# Substitutions at a minibinder interface on a SinR family protein

The target is a SinR family protein from the Terrabacteria group, and the binder is a 91-residue minibinder. The structures and outcomes below are all computed predictions; no affinity was measured.

Target sequence: MTKYLVSYDLSRPGQDYSKLIEHMKSYGTWAHPLKSVWVIVTTKTAVAVRNDASAYLDANDKILVVELGHPAAWRGLSDELTQWLKNNL

Starting binder sequence: MSELERLIEELRRAAAGASPRARRILESDARRVLEEAEAGSRRNLAGFFAEDVEDELPESQRRRYRRAARRVRRQARREARRRLLASLRSR

Backbone model:
Amino acid sequence: MTKYLVSYDLSRPGQDYSKLIEHMKSYGTWAHPLKSVWVIVTTKTAVAVRNDASAYLDANDKILVVELGHPAAWRGLSDELTQWLKNNL
Amino acid sequence: MSELERLIEELRRAAAGASPRARRILESDARRVLEEAEAGSRRNLAGFFAEDVEDELPESQRRRYRRAARRVRRQARREARRRLLASLRSR
């Protein structure tokens, strides 16, 4: 299992991105701490994560997938999400 | 109607002003929460009914939405635990 941070930049923010959101939630373990930032845990490679998400992006959208290391810090997240991050990062 | 379904209906009412896009996300989350609770899974419950819907609501409605969402997540955790325990007893 590998932990990834996935971040995207949608060039047309008024578009319906509900299918992208549904895709990200299809991972067995996921969190959505910031509007365009996800944490996922999966057996997929970073390339596979990017490629699968790309089915829901248009040509001008951007995506970054980075494997997460151990140190993490955050501010302003809910208590529920804080507990999730402590349990999964 | 189960307690979890009743609380989801309350959440729907708290989201009455949401756009069609936000309602699609809410309904997808509702489906997933029911499926995870039935399966005895609590893995992802913290992420459901998040800011994507709340941010499209008038400011005056956001506190009610957050409260309703927390109630749904809390009940889903209870249902998931109950179903897991029942599964273990049937062995």
């Amino acid at each position: 299992m590998t932990k990834y941070l996935v971040s995207y930049d949608l060039s047309r923010p008024g578009q319906d991105y509900s299918k992208l959101i549904e895709h990200m939630k299809s991972y067995g373990t996921w969190a959505h701490p910031l509007k365009s930032v996800w944490v996922i845990v999966t057996t997929k490679t970073a390339v596979a994560v990017r490629n699968d998400a790309s089915a829901y992006l248009d040509a001008n959208d951007k995506i970054l997938v980075v494997e997460l290391g151990h140190p993490a810090a955050w501010r302003g997240l809910s208590d529920e999400l804080t507990q999730w991050l402590k349990n999964n990062l | 109607m189960s307690e979890l379904e009743r609380l989801i209906e309350e959440l729907r009412r708290a989201a009455a002003g949401a756009s069609p896009r936000a309602r699609r996300i809410l309904e997808s989350d509702a489906r997933r929460v029911l499926e995870e609770a039935e399966a005895g899974s609590r893995r992802n419950l913290a992420g459901f009914f998040a800011e994507d819907v709340e941010d499209e609501l008038p400011e005056s409605q956001r506190r009610r939405y957050r409260r309703a969402a927390r109630r749904v997540r809390r009940q889903a955790r209870r249902e998931a635990r109950r179903r897991l325990l029942a599964s273990l007893r049937s062995r």

The starting design sat across two target helices, a strand and the nearby loops. From binder helix 2, Arg24 paired with target Asp16, Arg31 with Glu22 and Asp29 with Lys25, while Ile25 lay against Ser18 and Ile21. The binder's long loop covered the target strand: Asn44 hydrogen-bonded to the backbone of Gly28 and Trp30, Arg43 sat on Thr29, and Phe48 on Trp30. Further along, Asp55 paired with Lys35. Binder helix 3 placed Arg73 and Arg77 by target Glu80.

Each step below was made on the parent, meaning the best design so far.

## 1. E51H and R70F

The effect of E51H with R70F on binding was predicted to be positive, and the pair became the new parent. In the binder loop, Glu51 had only brushed target Lys35. His51 hydrogen-bonded to the backbone of His32 and lay against His32, Leu34 and Lys35. On helix 3, Arg70 had no lasting contact, whereas Phe70 rested on Glu80. The gain came despite the loss of Arg21's bond to the Gln15 backbone and Arg31's salt bridge with Glu22. Histidine's polar ring probably suited this mixed surface, though the two changes were not separated.

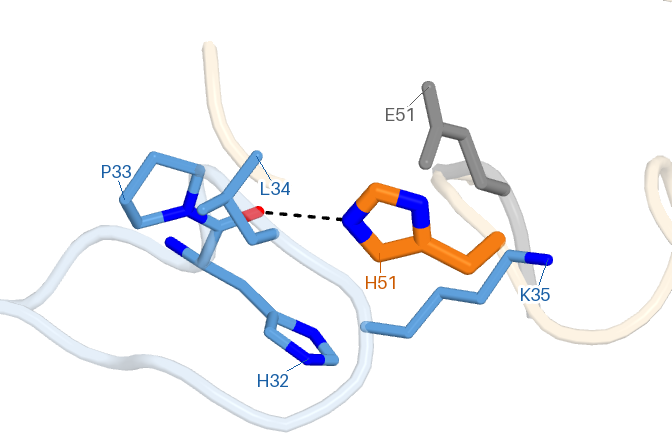
E51H in close-up, with the old side chain gray, the new one orange and target residues His32, Pro33, Leu34 and Lys35 blue. Throughout, dashed lines are the polar contacts of just the one model drawn; only those that persist from model to model count as bonds in the text.

## 2. A46P and D55E

The A46P and D55E substitutions were predicted to be neutral with respect to affinity for the target, so the parent stayed. Loop residue Ala46 had touched target Glu80; Pro46 touched Trp84 as well. Asp55 had held a salt bridge with Lys35, and Glu55 kept the contact but not the salt bridge. Arg32 gained one with Glu22. These small gains and losses may have offset one another.

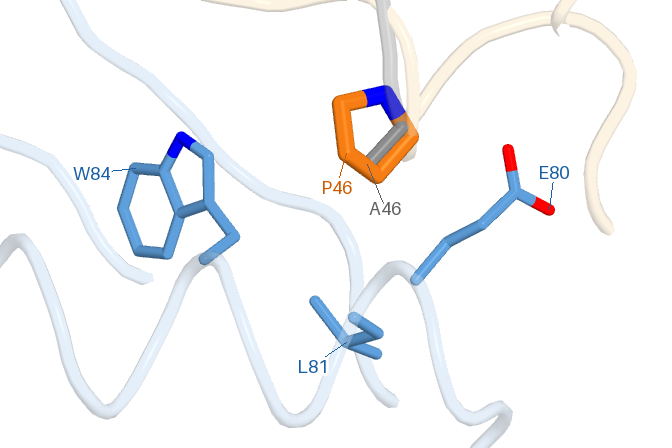
A46P in close-up, with target residues Glu80, Leu81 and Trp84.

## 3. R43K and G47A

Record: substitution set R43K, G47A; predicted standing against the parent: underperforms it by a wide margin. The parent was kept. Arg43, in the binder loop, had hydrogen-bonded to the Gly28 backbone, covered Thr29 and used its own backbone to bond Trp84. Its neighbor Gly47 had lightly touched Trp30. The variant's placement on the target could not be modelled reliably, so its new contacts are unknown. Lysine keeps arginine's charge, so charge alone does not account for the drop.

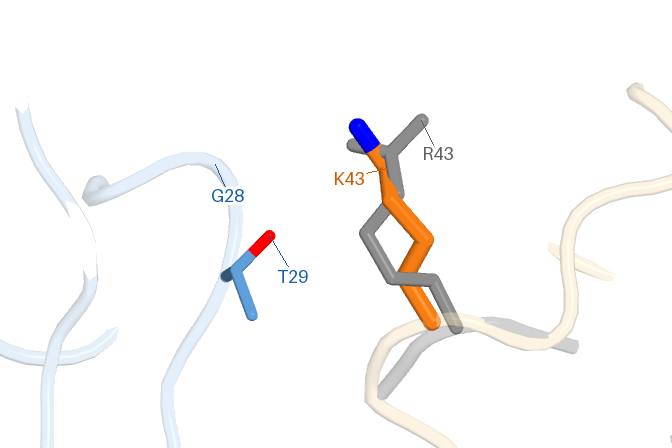
R43K in close-up, with target residues Gly28 and Thr29.

## 4. N44I and G47W

The N44I/G47W mutant should bind the target far less avidly than the parent, according to the prediction, and it was not carried forward. Asn44 had hydrogen-bonded to the backbone of target Gly28 and Trp30 while resting on Trp30. Isoleucine has no polar side-chain group to replace those bonds, which may have contributed. Gly47 had made only slight contact with Trp30, and tryptophan is far bulkier. With no dependable modelled pose, the two effects cannot be told apart.

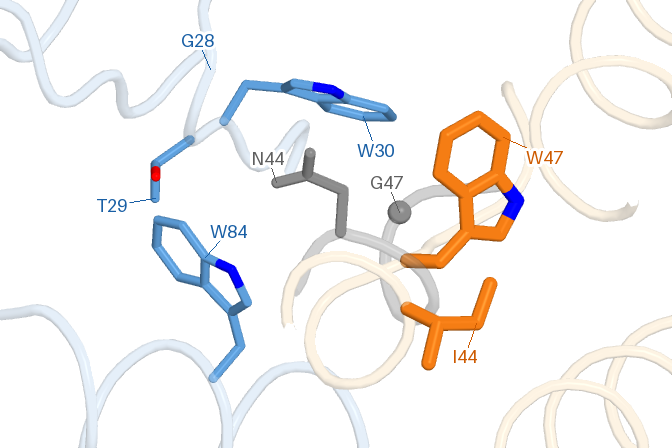
N44I and G47W laid onto the earlier design's pose, with target residues Gly28, Thr29, Trp30 and Trp84.

## 5. R21S and D29Y

As far as binding the target goes, R21S with D29Y was predicted to be strongly detrimental, and the parent remained in place. Both positions lie on binder helix 2. Arg21 had rested against target Asp16, and Asp29 had formed a salt bridge with Lys25. Serine is shorter and uncharged, and tyrosine lacks the negative charge that paired with Lys25. Losing that charge is a plausible part of the cause, but the variant's pose was too uncertain to show what replaced it.

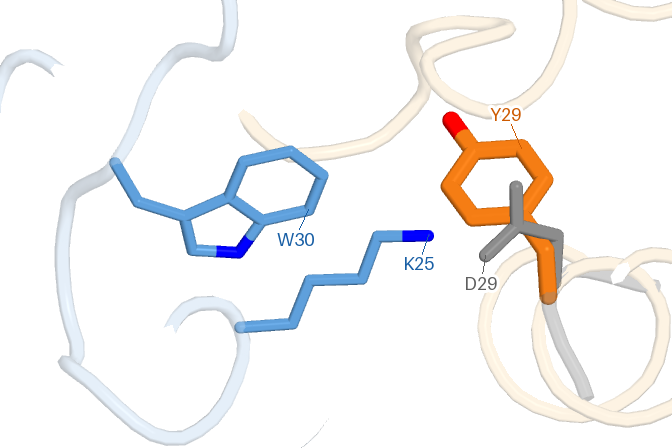
D29Y laid onto the earlier design's pose, with target residues Lys25 and Trp30.

## 6. G47N and F48Y

The effect of G47N with F48Y on binding was predicted to be positive, and this design became the parent. Gly47 had barely met target Trp30; Asn47 hydrogen-bonded to the Trp30 backbone and covered Trp30 and Ala31. Tyr48 stayed on Trp30, as Phe48 had. Elsewhere, Arg32 gained a salt bridge with Glu22, while Ile25 lost its contact with Ile21. Asparagine's polar side chain likely helped by giving the loop a new bond to the strand, although F48Y was never tested alone.

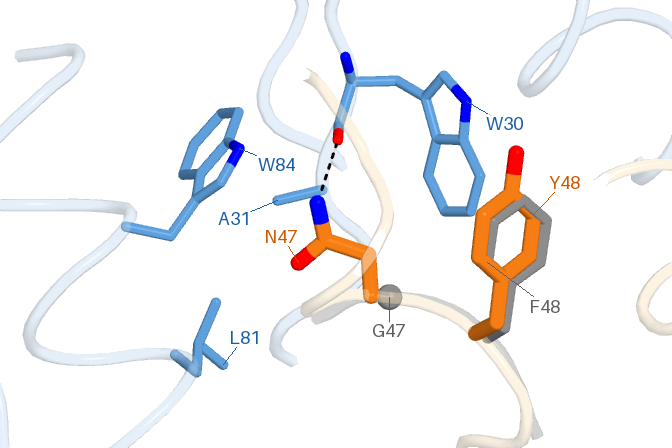
G47N and F48Y in close-up, with target residues Trp30, Ala31, Leu81 and Trp84.

## 7. I25Y and F70R

The I25Y and F70R substitutions were predicted to reduce affinity for the target, leaving the parent unchanged. On helix 2, Ile25 had made light contact with target Ser18, Ile21 and Lys25. Tyr25 actually sat more firmly on Ser18 and Ile21. On helix 3, Phe70 had rested on Glu80, while Arg70 scarcely reached it. The contacts therefore point toward position 70 as the weaker spot, but they do not settle the matter.

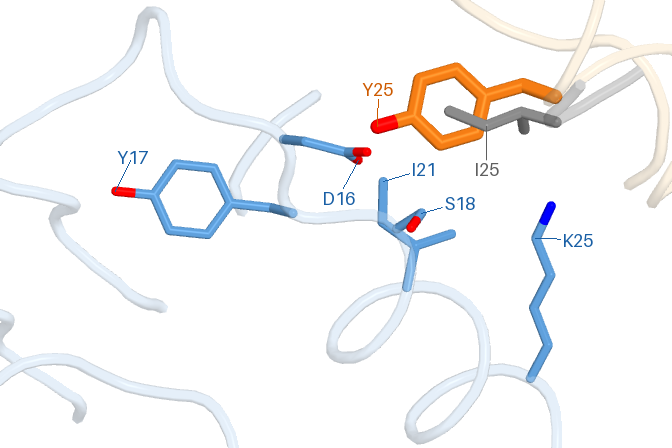
I25Y in close-up, with target residues Asp16, Tyr17, Ser18, Ile21 and Lys25.

## 8. R24L and H51E

Record: substitution set R24L, H51E; predicted standing against the parent: underperforms it. The parent stood. Arg24 on helix 2 had made slight contact with target Asp16, and Leu24 made none that lasted. In the loop, His51 had hydrogen-bonded to the His32 backbone and covered His32, Leu34 and Lys35; Glu51 lost all of this. The larger loss was at position 51, so it probably mattered more, but leucine also removed a positive charge near Asp16.

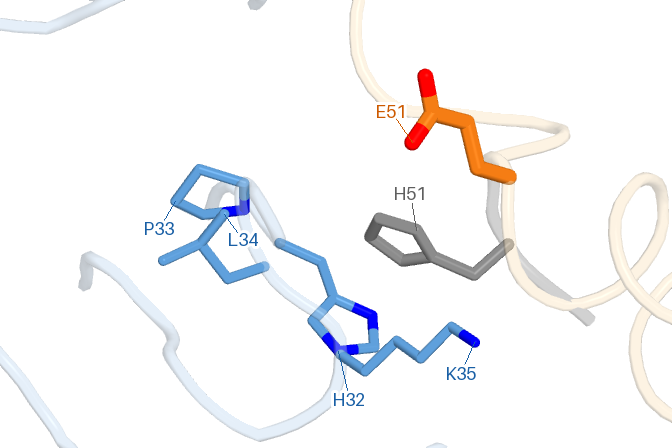
H51E in close-up, with target residues His32, Pro33, Leu34 and Lys35.

## 9. R21V, N44F and D55E

The R21V/N44F/D55E mutant should bind the target far less avidly than the parent, by prediction, and was left behind. Val21 kept Arg21's contact with target Asp16 and added Tyr17, while nearby Ile25 gained Tyr17, Ser18 and Ile21. Glu55 retained the salt bridge with Lys35. At position 44, however, Asn44's hydrogen bonds to the Gly28 and Trp30 backbone disappeared, and Phe44 merely lay on Thr29 and Trp30. Asn47 also lost its bond to the Trp30 backbone. The likeliest weak point was phenylalanine's lack of a polar side-chain group.

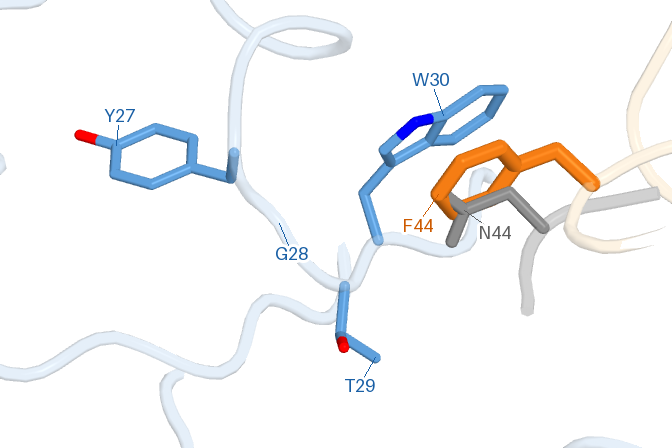
N44F in close-up, with target residues Tyr27, Gly28, Thr29 and Trp30.

## 10. R32N, R43H and D52I

As far as binding the target goes, R32N, R43H and D52I together were predicted to be strongly detrimental, so the parent stayed. Helix 2 residue Arg32 had paired with target Glu22 and hydrogen-bonded to the Lys25 backbone; Asn32 kept no lasting contact. His43 still bonded to Thr29 but lost the backbone bond to Trp84. Ile52 gained contact with Ile21 and His32, where Asp52 had only grazed Ile21. That added greasy contact did not compensate. Losing arginine's charge and reach at position 32 may have been costly.

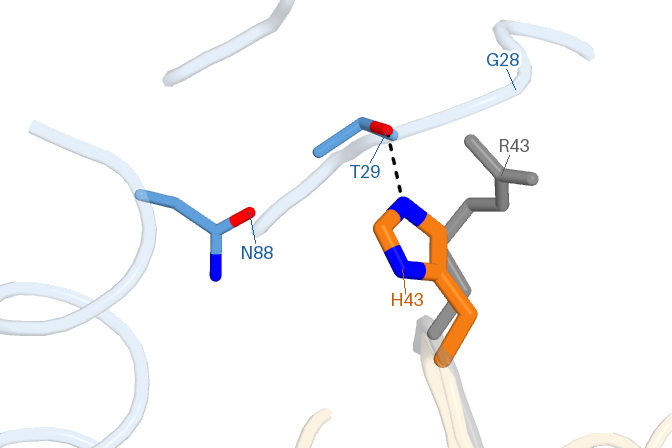
R43H in close-up, with target residues Gly28, Thr29 and Asn88.

## 11. N47D and R73I

The effect of N47D with R73I on binding was predicted to be strongly negative, and the parent was retained. Asn47 had bonded to the Trp30 backbone and covered Trp30 and Ala31. Asp47 instead bonded to the His32 backbone and touched Trp30 and His32. On helix 3, Arg73 had paired with target Glu80, while Ile73 made no steady contact. Phe70 and Arg77 also lost their contacts with Glu80. An uncharged isoleucine cannot replace arginine's salt bridge, a likely contributor here.

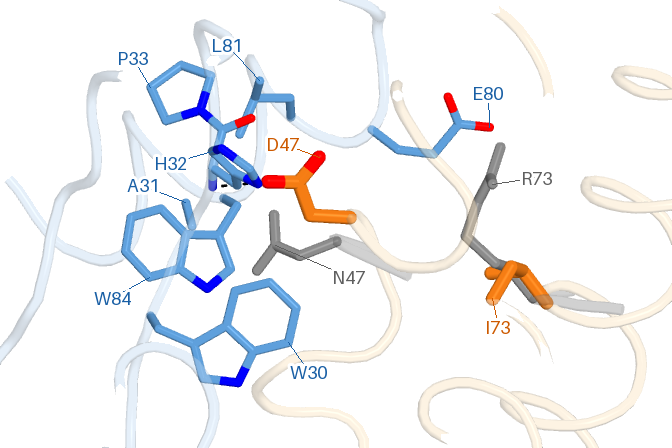
N47D and R73I in close-up, with target residues Trp30, Ala31, His32, Pro33, Glu80, Leu81 and Trp84.

## 12. R32A and R43H

The R32A and R43H substitutions were predicted to reduce affinity for the target sharply, and the parent did not change. This time His43 preserved Arg43's contacts with target Thr29 and its backbone bond to Trp84. Ala32, by contrast, lost Arg32's salt bridge with Glu22 and its bond to the Lys25 backbone. Ser28 also lost a hydrogen bond to Glu22. The contacts place more suspicion on position 32, where small, uncharged alanine could not stand in for arginine.

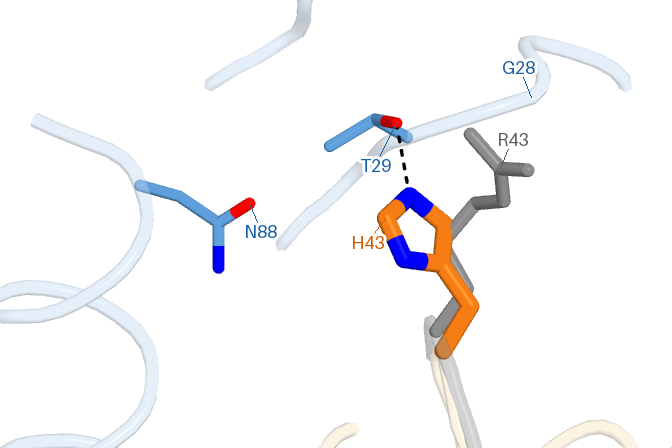
R43H in close-up, with target residues Gly28, Thr29 and Asn88.

## 13. R32H and F70V

Record: substitution set R32H, F70V; predicted standing against the parent: underperforms it. The parent was kept. His32 still hydrogen-bonded to target Glu22 but lost Arg32's salt bridge and its contacts with Lys25. On helix 3, Val70 only skimmed Glu80, where Phe70 had rested on it. Both replacements are smaller than the originals, which may explain the reduced contact, but the steps do not divide the blame between them.

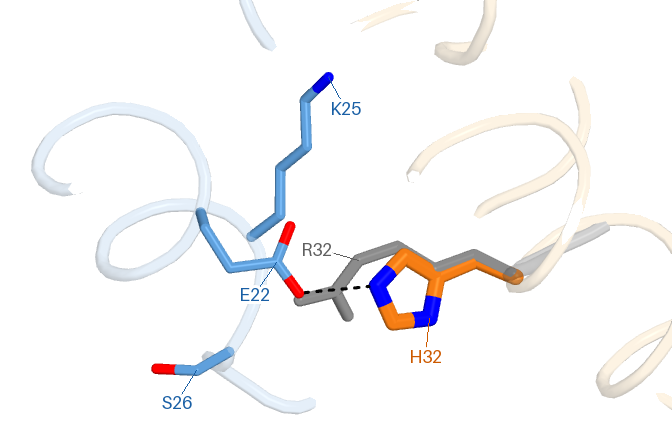
R32H in close-up, with target residues Glu22, Lys25 and Ser26.

## 14. R32E and F70M

The R32E/F70M mutant should bind the target far less avidly than the parent, as modelled, and was dropped. Glu32 lost every steady contact that Arg32 had made with target Glu22 and Lys25, and Ser28 lost its bond to Glu22. Met70 made only slight contact with Glu80, and a new contact between Asp55 and Lys35 did not rescue the design. Placing a negative charge near Glu22 probably invited repulsion.

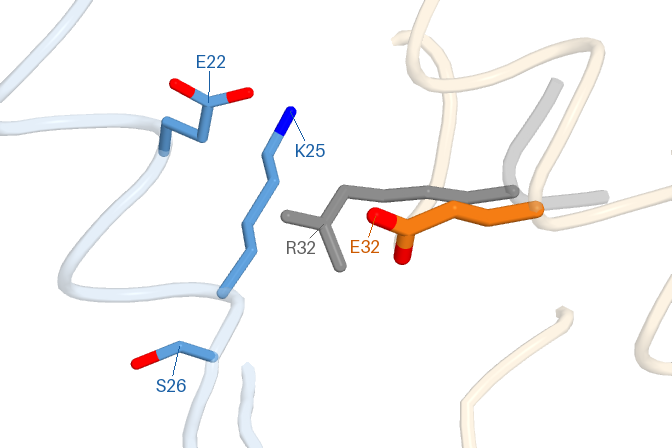
R32E in close-up, with target residues Glu22, Lys25 and Ser26.

## 15. R21V, S41N and R43Q

As far as binding the target goes, R21V, S41N and R43Q together were predicted to be beneficial, and they became the new parent. Val21 kept Arg21's contact with target Asp16 and added Tyr17, and Ile25 gained Tyr17, Ser18 and Ile21. Gln43 preserved Arg43's contacts with Thr29 and backbone bond to Trp84, then added a hydrogen bond to Asn88. Neither Ser41 nor Asn41 steadily touched the target. Ala46 lost Glu80 and Trp84. Glutamine's polar, uncharged side chain seems suited to Thr29 and Asn88, but its share of the gain was not isolated.

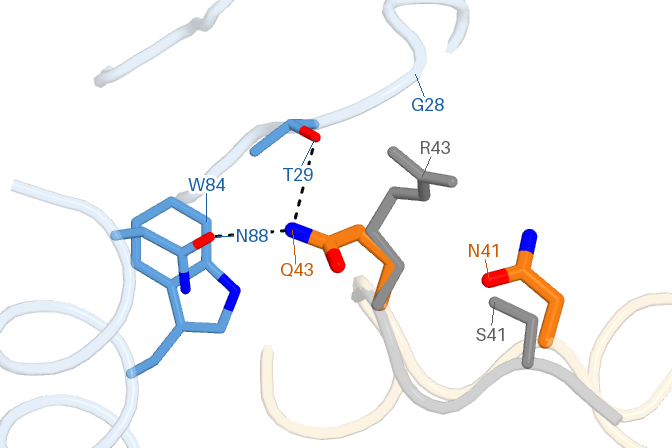
R43Q and S41N in close-up, with target residues Gly28, Thr29, Trp84 and Asn88.

## 16. R32K, N47D and Y48F

The effect of R32K, N47D and Y48F on binding was predicted to be strongly negative, so the parent held. Arg32 had hydrogen-bonded to the backbone of target Glu22 and Lys25; Lys32 barely touched Lys25. Asp47 again traded the Trp30 backbone bond for one to His32 and lost contact with Trp84. Phe48 stayed on Trp30. Lysine kept the positive charge, so charge alone apparently did not meet the need at position 32.

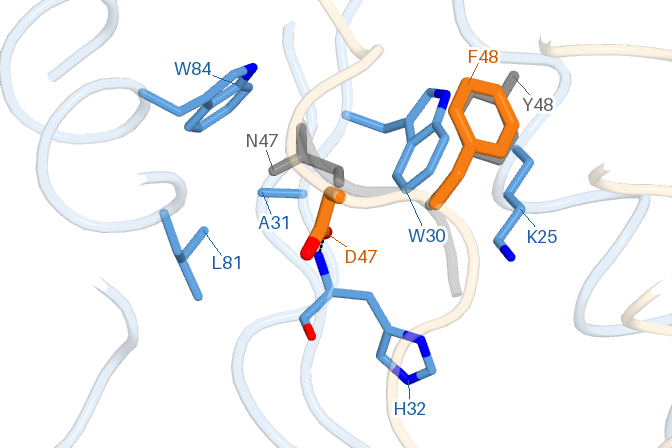
N47D and Y48F in close-up, with target residues Lys25, Trp30, Ala31, His32, Leu81 and Trp84.

## 17. R32M, H51E and D55Q

The R32M, H51E and D55Q substitutions were predicted to reduce affinity for the target, and the parent remained. Met32 lay on target Glu22 and Lys25 but lost Arg32's backbone bonds. Glu51 gave up His51's bonds to the His32 and Pro33 backbone, along with its contacts to Leu34 and Lys35. Gln55 hydrogen-bonded to Lys35 without Asp55's salt bridge. Arg31 regained a salt bridge with Glu22, which was not enough. Loss of polar and charged pairing is the likely theme.

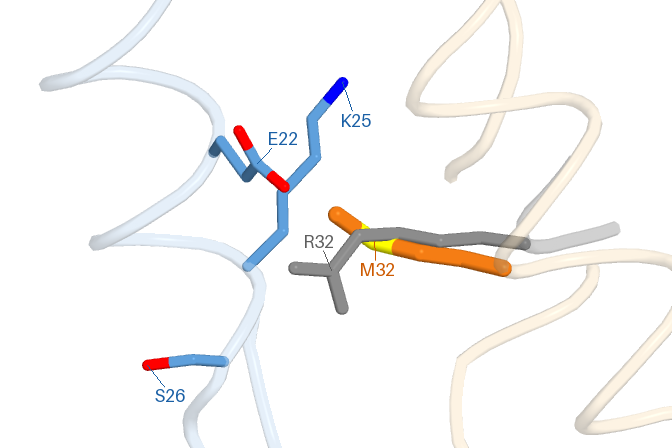
R32M in close-up, with target residues Glu22, Lys25 and Ser26.

## 18. Q43E and F70N

Record: substitution set Q43E, F70N; predicted standing against the parent: underperforms it by a wide margin. The parent was unchanged. Glu43 kept its hydrogen bond to target Thr29 but lost Gln43's bond to Asn88 and the backbone bond to Trp84. Asn70 hardly met Glu80, and Arg73 lost some of its contact there. Added negative charge at position 43 may have been unwelcome, while asparagine offered less surface than phenylalanine at position 70.

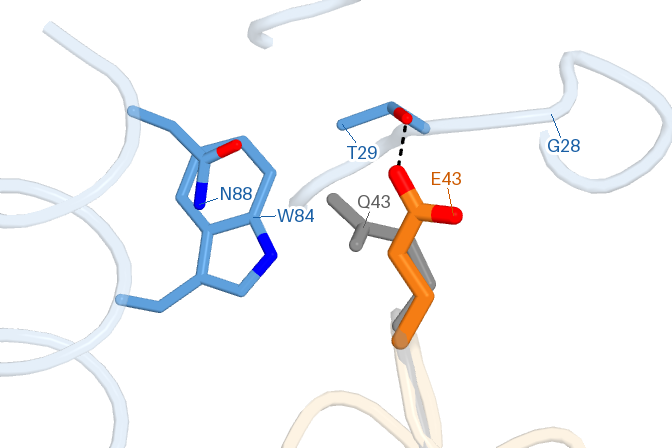
Q43E in close-up, with target residues Gly28, Thr29, Trp84 and Asn88.

## The final design

The best design overall was the parent set at step 15. It was predicted to bind far better than the starting design, with a confidently modelled interface.

Final binder sequence: MSELERLIEELRRAAAGASPVARRILESDARRVLEEAEAGNRQNLANYFAHDVEDELPESQRRRYRRAAFRVRRQARREARRRLLASLRSR

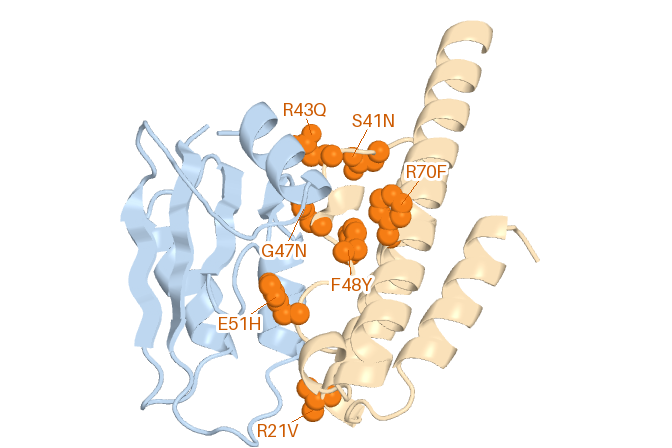
The whole final complex, with the target pale blue, the binder pale orange and side chains that differ from the start shown as orange spheres.

## What this target wants from a binder

The predictions favor a polar loop over the target strand. Asn44 and Asn47 both bonded to the Trp30 backbone, and replacements at either position, except the original Gly47, appeared only in designs that fared far worse. Gln43 suited Thr29 and Asn88 in the best design; lysine, histidine and glutamate there all accompanied large losses. An aromatic residue at 48 kept contact with Trp30. His51 was favored over glutamate beside His32 to Lys35.

On helix 2, the predictions favor keeping Arg32: every replacement tried came with a loss, even lysine. Val21 appeared in both a failing and a winning set, so it seems acceptable rather than decisive. Asp29 is worth keeping opposite Lys25, and Arg24 near Asp16.

Around Glu80, Phe70 with Arg73 and Arg77 looks best supported; smaller or polar replacements at 70 went with losses. An acidic residue at 55 suits Lys35. The main things to avoid are greasy side chains where Asn44 bonds to the backbone, and negative charge at 32 or 43. Most of these substitutions were tested in company, so each lesson is a lead, not a proven single effect.